# Replacements in a minibinder against poly [ADP-ribose] polymerase

A tyrosine projects from a β-strand of poly [ADP-ribose] polymerase, offering its broad aromatic ring to the 63-residue minibinder examined here. All structures are modeled and all effects on binding are estimated from them, with no experimental test.

Target sequence: ERILYHGTKADVCDIINADGFNRSYSGANATMYGEGTYFAVNASYSASDTYSQPEQGSQKKMMYRAKVLTGDYCKGQEGFKEPPLKDPKGRERYDSVVDRDNPTMYVVFQDNQAYPEYLIVLK

Starting binder sequence: MIKIDIIKESPKVRPVAYVDANGREFEFSGGTNDPAELLRVVLEVLADFGHTDPYRVRLELRQ

In silico complex, binder last:
């Protein structure tokens, strides 16, 4: 379990508050490390306009501080729809994928793998 | 310098933290009913933004 950050659009917040981090309604998504929900180690990274997009008019930006079940992780790849197997002959998969050896980003692939704990509004 | 104002209006409300950091404004909500825990979260997040200048944190209990 890790404390990570997810920037998103204001119009998505009601969905996240009600349903959690659903794969269908995650914030801005990169695909470089796989097709999942992206969480940053640093709050300042998630607070960038790319992820925490300013709301029209109000200019408010939205970011969540979340508890994420990162478990065992490995390097992600574009095209991953789930983490790879730990052993090619086994049945157990990694729980998440990352961007690098000292991760700055975690990607999770199951709906109940992250829990929105705090909402942070930036102006 | 960090100035912290704690305003408790009702025993059953969730706290909200408002931060003014050199013209940047943050609002923190959710996660806890304990103002001390919310303040800890505020300090952690602001440290991650690299704030070294004075800022003001106001904690309010809301219904």
């Amino acid at each position: 379990e890790r404390i990570l950050y997810h920037g998103t659009k204001a119009d998505v917040c009601d969905i996240i508050n009600a349903d959690g981090f659903n794969r269908s309604y995650s914030g801005a998504n990169a695909t470089m490390y796989g097709e999942g929900t992206y969480f940053a180690v640093n709050a300042s990274y998630s607070a960038s306009d790319t992820y925490s997009q300013p709301e029209q008019g109000s200019q408010k930006k939205m970011m969540y501080r979340a508890k994420v079940l990162t478990g065992d992780y490995c390097k992600g790849q574009e095209g991953f729809k789930e983490p790879p197997l730990k052993d090619p002959k086994g049945r157990e998969r990694y729980d998440s994928v990352v961007d690098r050896d000292n991760p700055t980003m975690y990607v999770v692939f199951q709906d109940n793998q992250a829990y929105p704990e705090y909402l942070i509004v930036l102006k | 310098m960090i100035k912290i104002d704690i305003i408790k209006e009702s025993p059953k409300v969730r706290p909200v933290a408002y931060v003014d950091a050199n013209g940047r404004e943050f609002e923190f909500s959710g996660g806890t009913n304990d103002p001390a825990e919310l303040l800890r979260v505020v300090l952690e997040v602001l440290a991650d933004f690299g704030h070294t200048d004075p800022y003001r944190v106001r904690l309010e209990l809301r219904q």

That tyrosine is target Y118. The binder's third strand pairs with the strand that carries it, through backbone hydrogen bonds from binder E25, E27, S29 and the loop residue G31 to target K123, V121, L119 and E117, respectively. Binder F26 and F28 rest on target L122 and I120, and binder T32 on Y118.

The binder's helix covers the neighboring surface. Its L38 and V41 meet Y118, V41 also meets target R65, and binder E44 forms a salt bridge with that arginine. Farther along, binder V45 touches target Y5 and I120, binder D48 lies against target N42 and A43, and binder F49 sits among target A43, S44, A47, M63 and L122.

Each round makes one or more replacements in the parent, the best design so far.

## Round 1: E27P

The E27P variant is dropped, as it is predicted to bind the target far worse. In the parent, binder E27 forms a backbone hydrogen bond with target V121, whereas the variant cannot be placed reliably on the target. Proline has no amide hydrogen and restricts the backbone, so it probably disrupts the strand pairing.

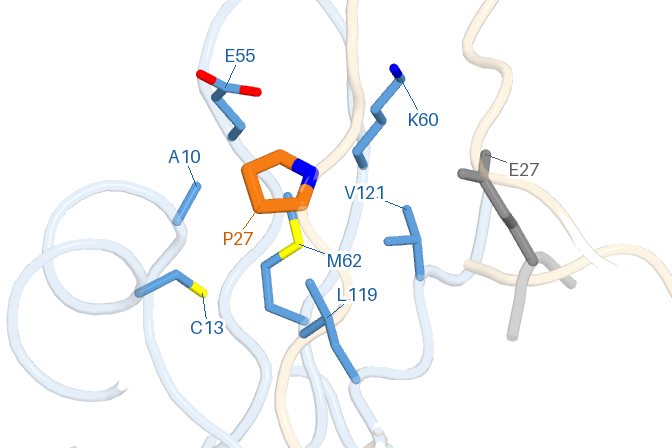
E27P laid onto the parent's pose near target L119 and V121, with the old side chain in gray, the new one in orange and target residues in blue. Here and below, any dashes link polar atoms that lie close in one sampled model; only those that persist from model to model count as bonds in the text.

## Round 2: K3Y/R24Q

K3Y/R24Q, when placed in the parent, shifts predicted binding strongly for the better, and the variant becomes the new parent. Binder position 3, in the first strand, has no persistent target contact before or after, and position 24, in the third, only grazes target L122. Elsewhere, binder D48 gains a backbone hydrogen bond to target S44, while binder E25 stops resting on target K123. These small changes do not explain so large a gain, and neither replacement can be credited alone.

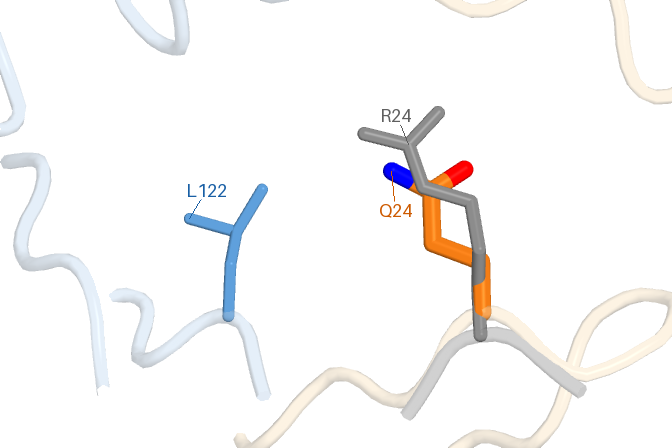
Binder R24Q beside target L122.

## Round 3: V41Y/D48E

Following V41Y/D48E, the binder is expected to bind much less tightly, and the parent stays. Binder Y41 still meets target R65 and Y118. Binder E48 keeps the hydrogen bond to target A43 and reaches Y5, but gives up N42 and S44, while binder V45 loses Y5. Two larger side chains may displace the helix, although this round cannot divide the cost between them.

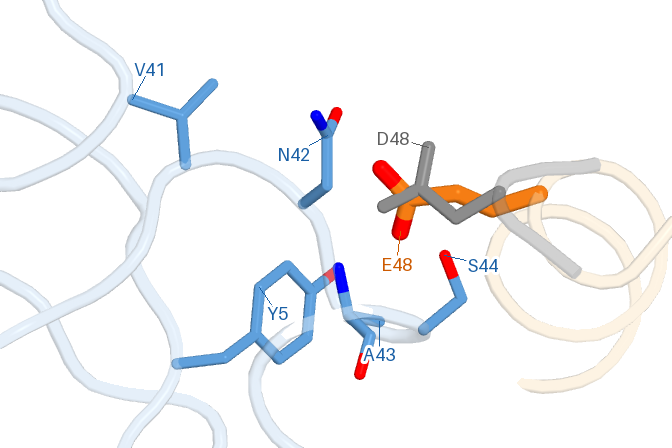
Binder D48E with target Y5, N42, A43 and S44.

## Round 4: E37V/V45N

Taken as a pair, E37V/V45N appears binding-neutral in the model and is not carried forward. Binder position 37 remains at the fringe of target Y118. Binder N45 exchanges valine's nonpolar contact with target Y5 for hydrogen bonds to Y5 and R65. Binder E25 and E27 gain packing against the target strand, but binder D48 loses its contacts with target N42 and A43. The gains and losses may cancel.

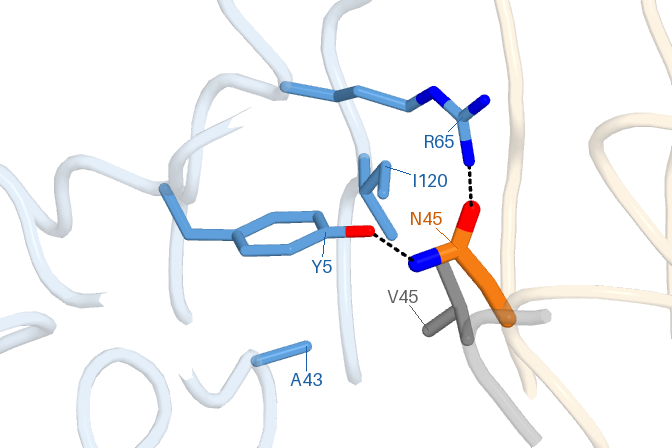
Binder V45N among target Y5, A43, R65 and I120.

## Round 5: E37K

The E37K variant is a keeper: it is predicted to bind better, so the parent now carries K3Y/R24Q/E37K. The old glutamate, on the binder's helix, only brushes target Y118, and the lysine brushes both Y118 and E117. No salt bridge appears. A plausible explanation is longer-range electrostatics, since a positive charge replaces a negative one near the acidic target E117.

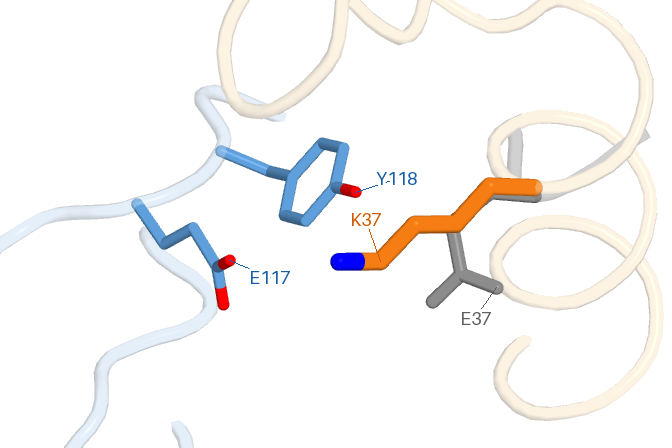
Binder E37K near target E117 and Y118.

## Round 6: E27M/F49S

Placed in the parent, E27M/F49S shifts computed binding sharply for the worse and is discarded. Binder M27 preserves the backbone bond to target V121 and adds packing there. Binder S49, however, loses the whole patch that phenylalanine covers, and neighboring D48 loses much of its hold. Uncovering target M63 and L122 is the likelier cause, though the replacements are not tested separately.

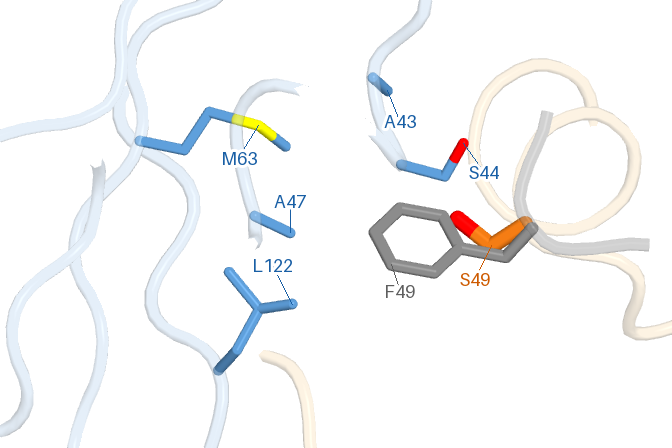
Binder F49S with target A43, S44, A47, M63 and L122.

## Round 7: G31I

Following G31I, the binder is predicted to bind less tightly, so glycine stays. Binder I31 retains the backbone bond to target E117 and adds packing against it, while binder D48 loses its bond to target S44. The added contact evidently does not pay for itself. Isoleucine branches at its β-carbon, close to the backbone, and may strain this loop.

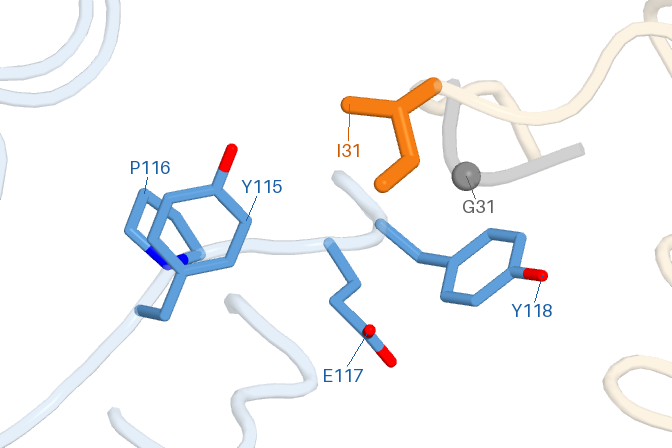
Binder G31I beside target Y115, P116, E117 and Y118.

## Round 8: F49Q

Taken on its own, F49Q appears to disfavor modeled binding and is set aside. Of the target residues around the binder's phenylalanine, glutamine keeps only S44, and binder D48 loses contacts with target N42 and S44. A flexible polar amide is probably a poor substitute for a ring against the nonpolar target A43, A47, M63 and L122.

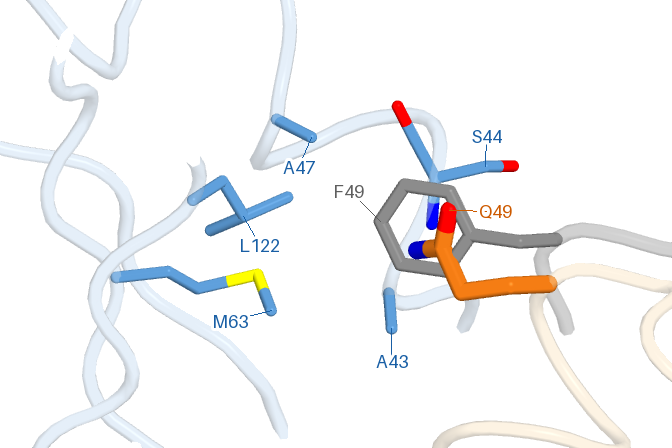
Binder F49Q with target A43, S44, A47, M63 and L122.

## Round 9: V45Y

The V45Y variant is dropped, with far worse predicted binding. Binder V45 fits against target Y5 and I120. Tyrosine keeps I120 but leaves Y5 for target A43 and M63, while binder F49 loses M63 and binder D48 its bond to target S44. The large ring seems to compete for space that F49, one helical turn away, already uses.

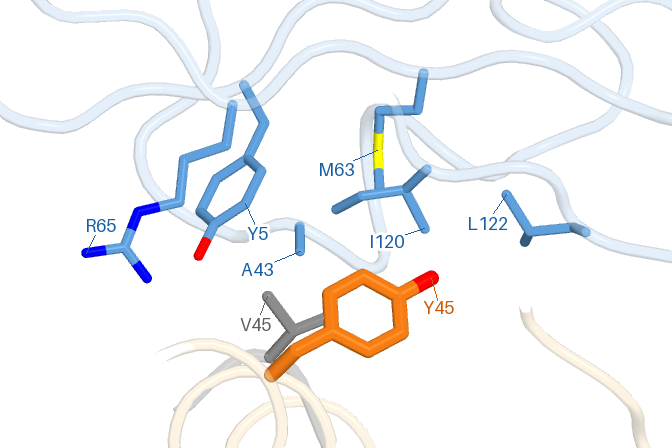
Binder V45Y among target Y5, A43, M63 and I120.

## Round 10: S29V

S29V, when placed in the parent, leaves predicted binding about where it was and is not adopted. Serine and valine at this binder strand position make the same backbone hydrogen bond with target L119. Because the contact belongs to the main chain, exchanging one small side chain for another probably matters little.

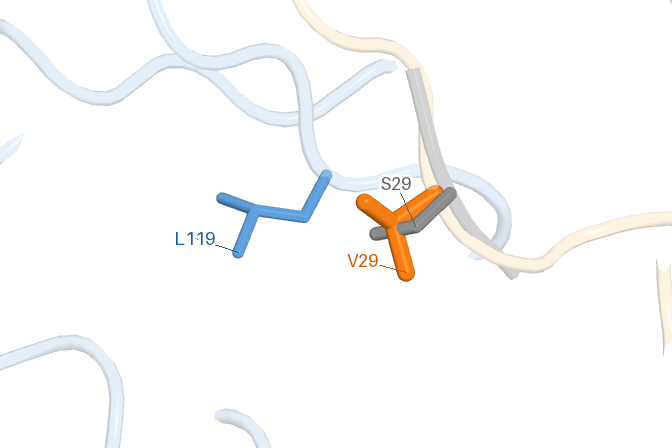
Binder S29V opposite target L119.

## Round 11: E25Q/G31L

Following E25Q/G31L, the binder is expected to bind about as tightly as the parent, which is retained. Binder Q25 keeps the backbone bond to target K123, and binder L31 both bonds to and leans on target E117, as isoleucine does in round 7. Leucine branches farther from the backbone and may suit the loop better, although compensation by E25Q cannot be excluded.

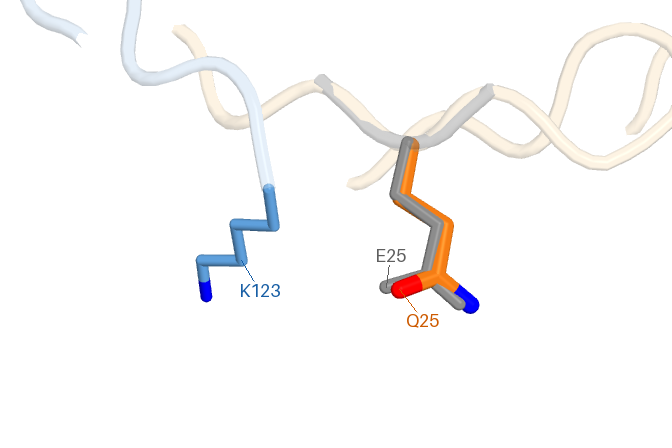
Binder E25Q opposite target K123.

## Round 12: E44A/F49W

Taken together, E44A/F49W appears to disfavor binding in the model and is not kept. Alanine at binder position 44 removes the salt bridge to target R65. Binder W49 reaches the same target residues as phenylalanine, but adjacent D48 loses packing with target N42 and A43 and its bond to S44. The missing charge pair, the bulkier ring or both could be responsible.

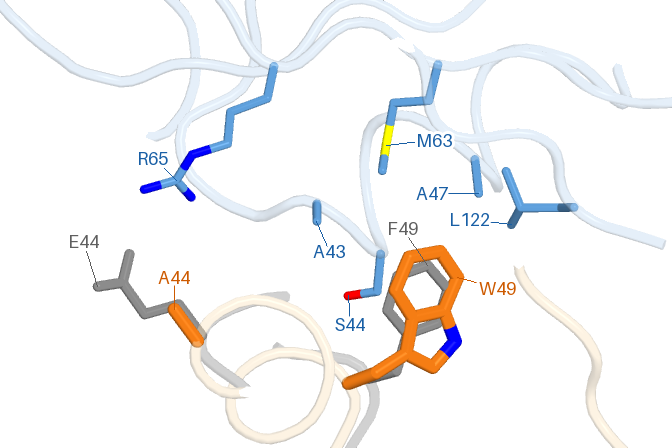
Binder E44A/F49W with target A43, S44, A47, M63, R65 and L122.

## Round 13: E25K/E44P

The E25K/E44P variant brings no clear gain or loss in predicted binding, and the parent stands. Binder K25 maintains the backbone bond to target K123, while binder P44 gives up the salt bridge to target R65. Proline usually disturbs a helix, and the contacts do not explain its tolerance here. Unless E25K compensates, the salt bridge seems dispensable, which points tentatively to tryptophan as the burden in round 12.

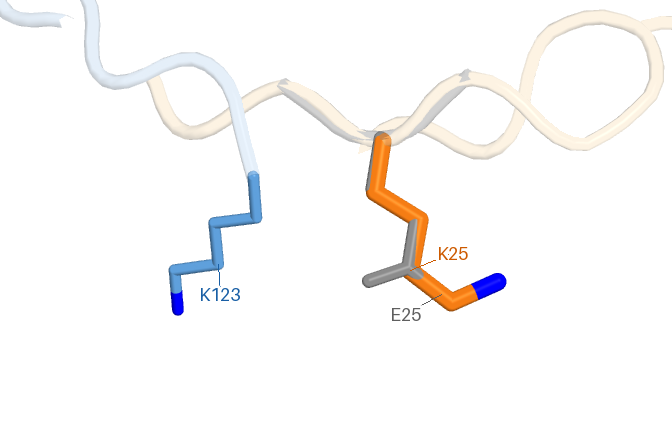
Binder E25K opposite target K123.

## Round 14: L38E

L38E, introduced into the parent, shifts computed binding unfavorably and is rejected. Binder L38 lies against target Y118. Glutamate keeps that contact and adds a hydrogen bond, but binder T32 loses its own contact with the ring. The new bond probably fails to repay the cost of drawing a charged group partly out of water.

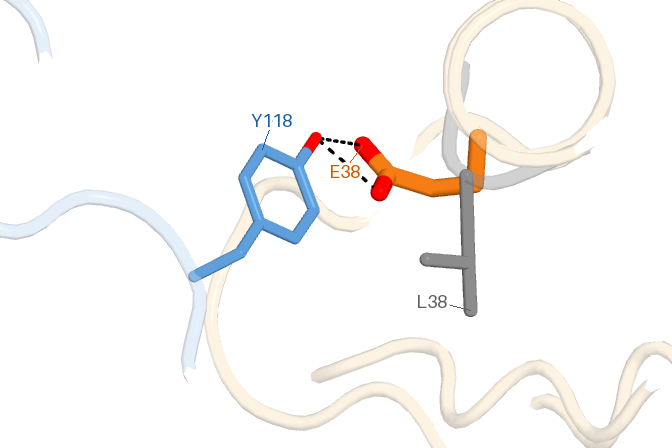
Binder L38E against target Y118.

## Round 15: V41Y

Following V41Y, the binder is predicted to bind much less tightly, so valine remains. Both side chains touch target R65 and Y118, and the contacts alone do not explain the loss. The space beneath the binder's helix may be too small for an aromatic ring. This round isolates one replacement from round 3 and suggests that it could account for that result without D48E.

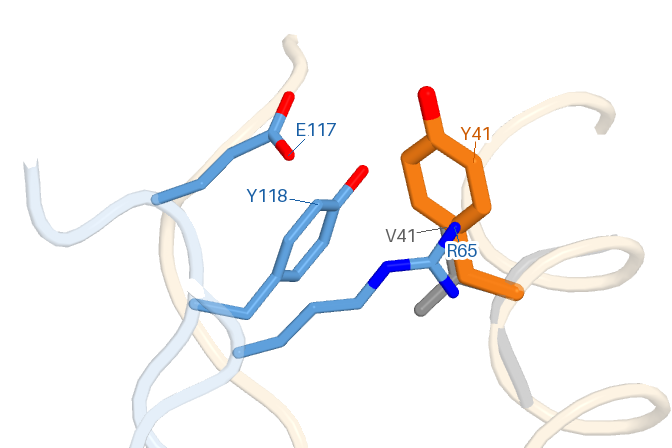
Binder V41Y with target R65, E117 and Y118.

## Round 16: G31V/V41R

As a pair, G31V/V41R appears to disfavor modeled binding strongly and is discarded. Binder V31 touches target Y118 but loses the backbone bond to E117, and binder R41 brings a positive charge close to target R65. Binder V45 and D48 also shed contacts. Repulsion and bulk at position 41, and β-branching at 31, are all plausible contributors.

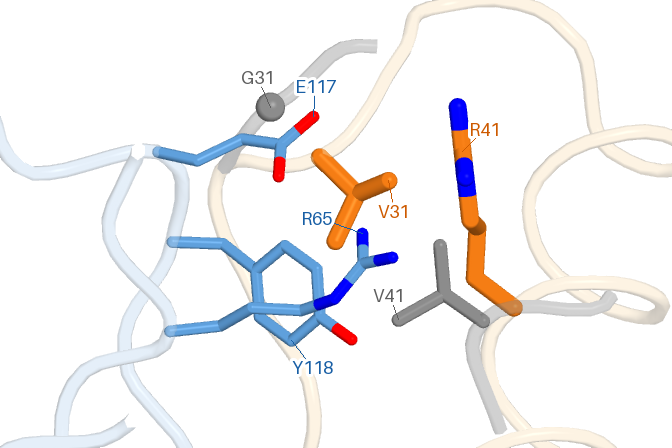
Binder G31V/V41R with target R65, E117 and Y118.

## Round 17: E27W/F28A

The E27W/F28A variant is dropped, as its computed binding is far worse. In the parent, binder E27 pairs with target V121 and binder F28 covers target I120, but the variant has no dependable bound arrangement. Losing the phenylalanine may remove nonpolar support for the paired strands, though the bulky tryptophan could also contribute.

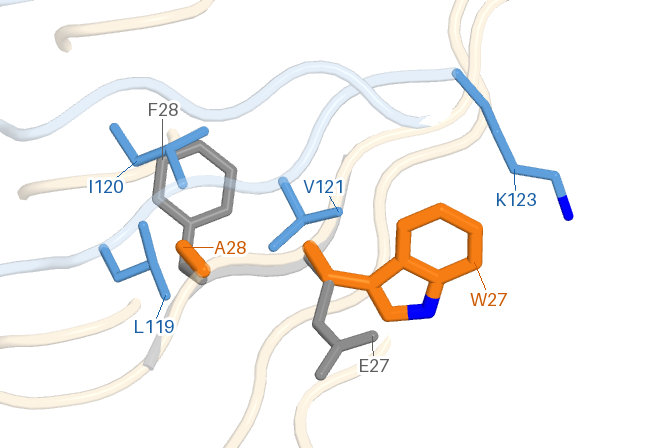
Binder E27W/F28A with target L119, I120, V121 and K123.

## Round 18: E25I/E27S

E25I/E27S, when placed in the parent, greatly weakens predicted binding and is not retained. The binder's two glutamates make backbone bonds with target K123 and V121, and after their replacement the model finds no convincing placement on the target. Isoleucine and serine can both form such bonds in principle, so the parent's contacts leave this result unexplained.

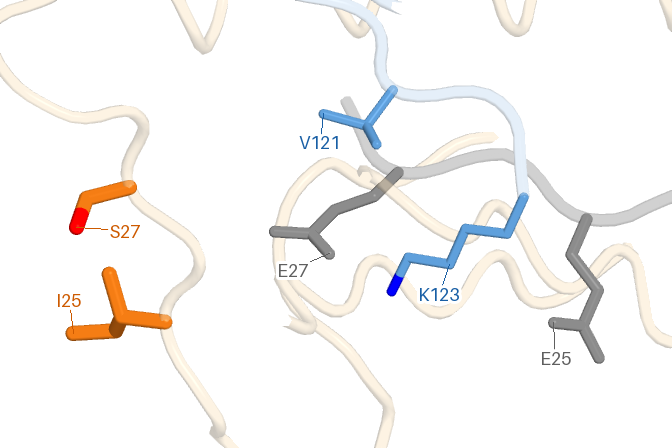
Binder E25I/E27S laid onto the parent's pose beside target V121 and K123.

## Round 19: K37A/D48V

Following K37A/D48V, the binder is expected to bind far less tightly, and the parent is unchanged. Binder A37 no longer carries a positive charge toward target E117. Binder V48 still touches target A43 but loses N42 and the hydrogen bonds to A43 and S44, while binder T32 leaves target Y118. Losing either the charge or the polar contacts could matter, and their shares are unknown.

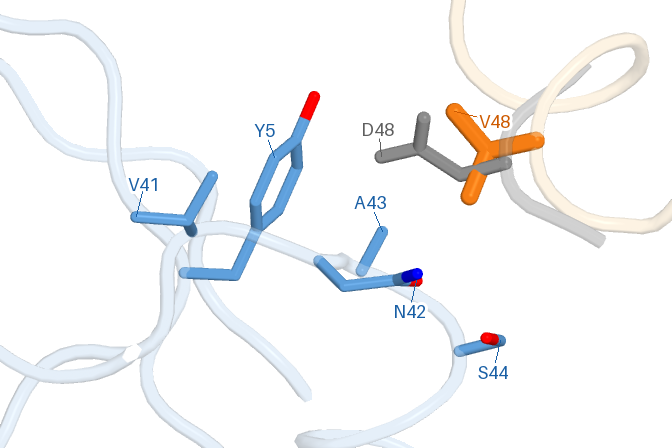
Binder D48V with target Y5, N42, A43 and S44.

## The K3Y/R24Q/E37K design

The best design overall carries K3Y/R24Q from round 2 and E37K from round 5. It is predicted to bind far better than the starting binder, and its interface is modeled with confidence.

Final binder sequence: MIYIDIIKESPKVRPVAYVDANGQEFEFSGGTNDPAKLLRVVLEVLADFGHTDPYRVRLELRQ

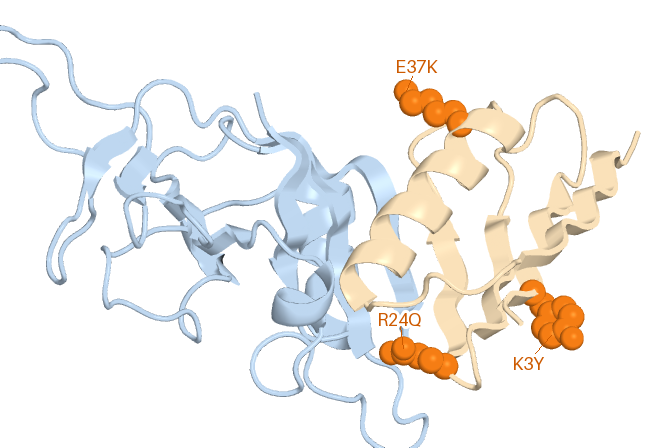
The whole final complex, with the target in pale blue, the binder in pale orange and the side chains of K3Y/R24Q/E37K as orange spheres.

## What this target wants from a binder

The predictions favor a binder that pairs its backbone with the target strand from E117 to K123, using binder positions 25, 27, 29 and 31, with F26 and F28 covering target L122 and I120. Valine is tolerated at binder position 29. Proline at 27 and the pairs E27W/F28A and E25I/E27S are strongly disfavored, so a backbone contact does not guarantee a free choice of side chain. At binder position 31, glycine is sufficient and β-branched residues are best avoided.

On the binder's helix, the predictions favor side chains of closely matched size: nonpolar leucine at 38 against target Y118, compact valines at 41 and 45, and phenylalanine at 49 against target M63 and L122. Aspartate at binder position 48 supplies hydrogen bonds to target A43 and S44, although it is never replaced alone, while the salt bridge from binder E44 appears less important. The binder should avoid tyrosine at 41 or 45, glutamate at 38, polar residues at 49 and probably a positive charge beside target R65.

The predicted gains come from outside these central contacts. The models favor keeping the strand pairing and helix packing intact, with binder K37 near target E117 and the binder's Y3 and Q24 retained together.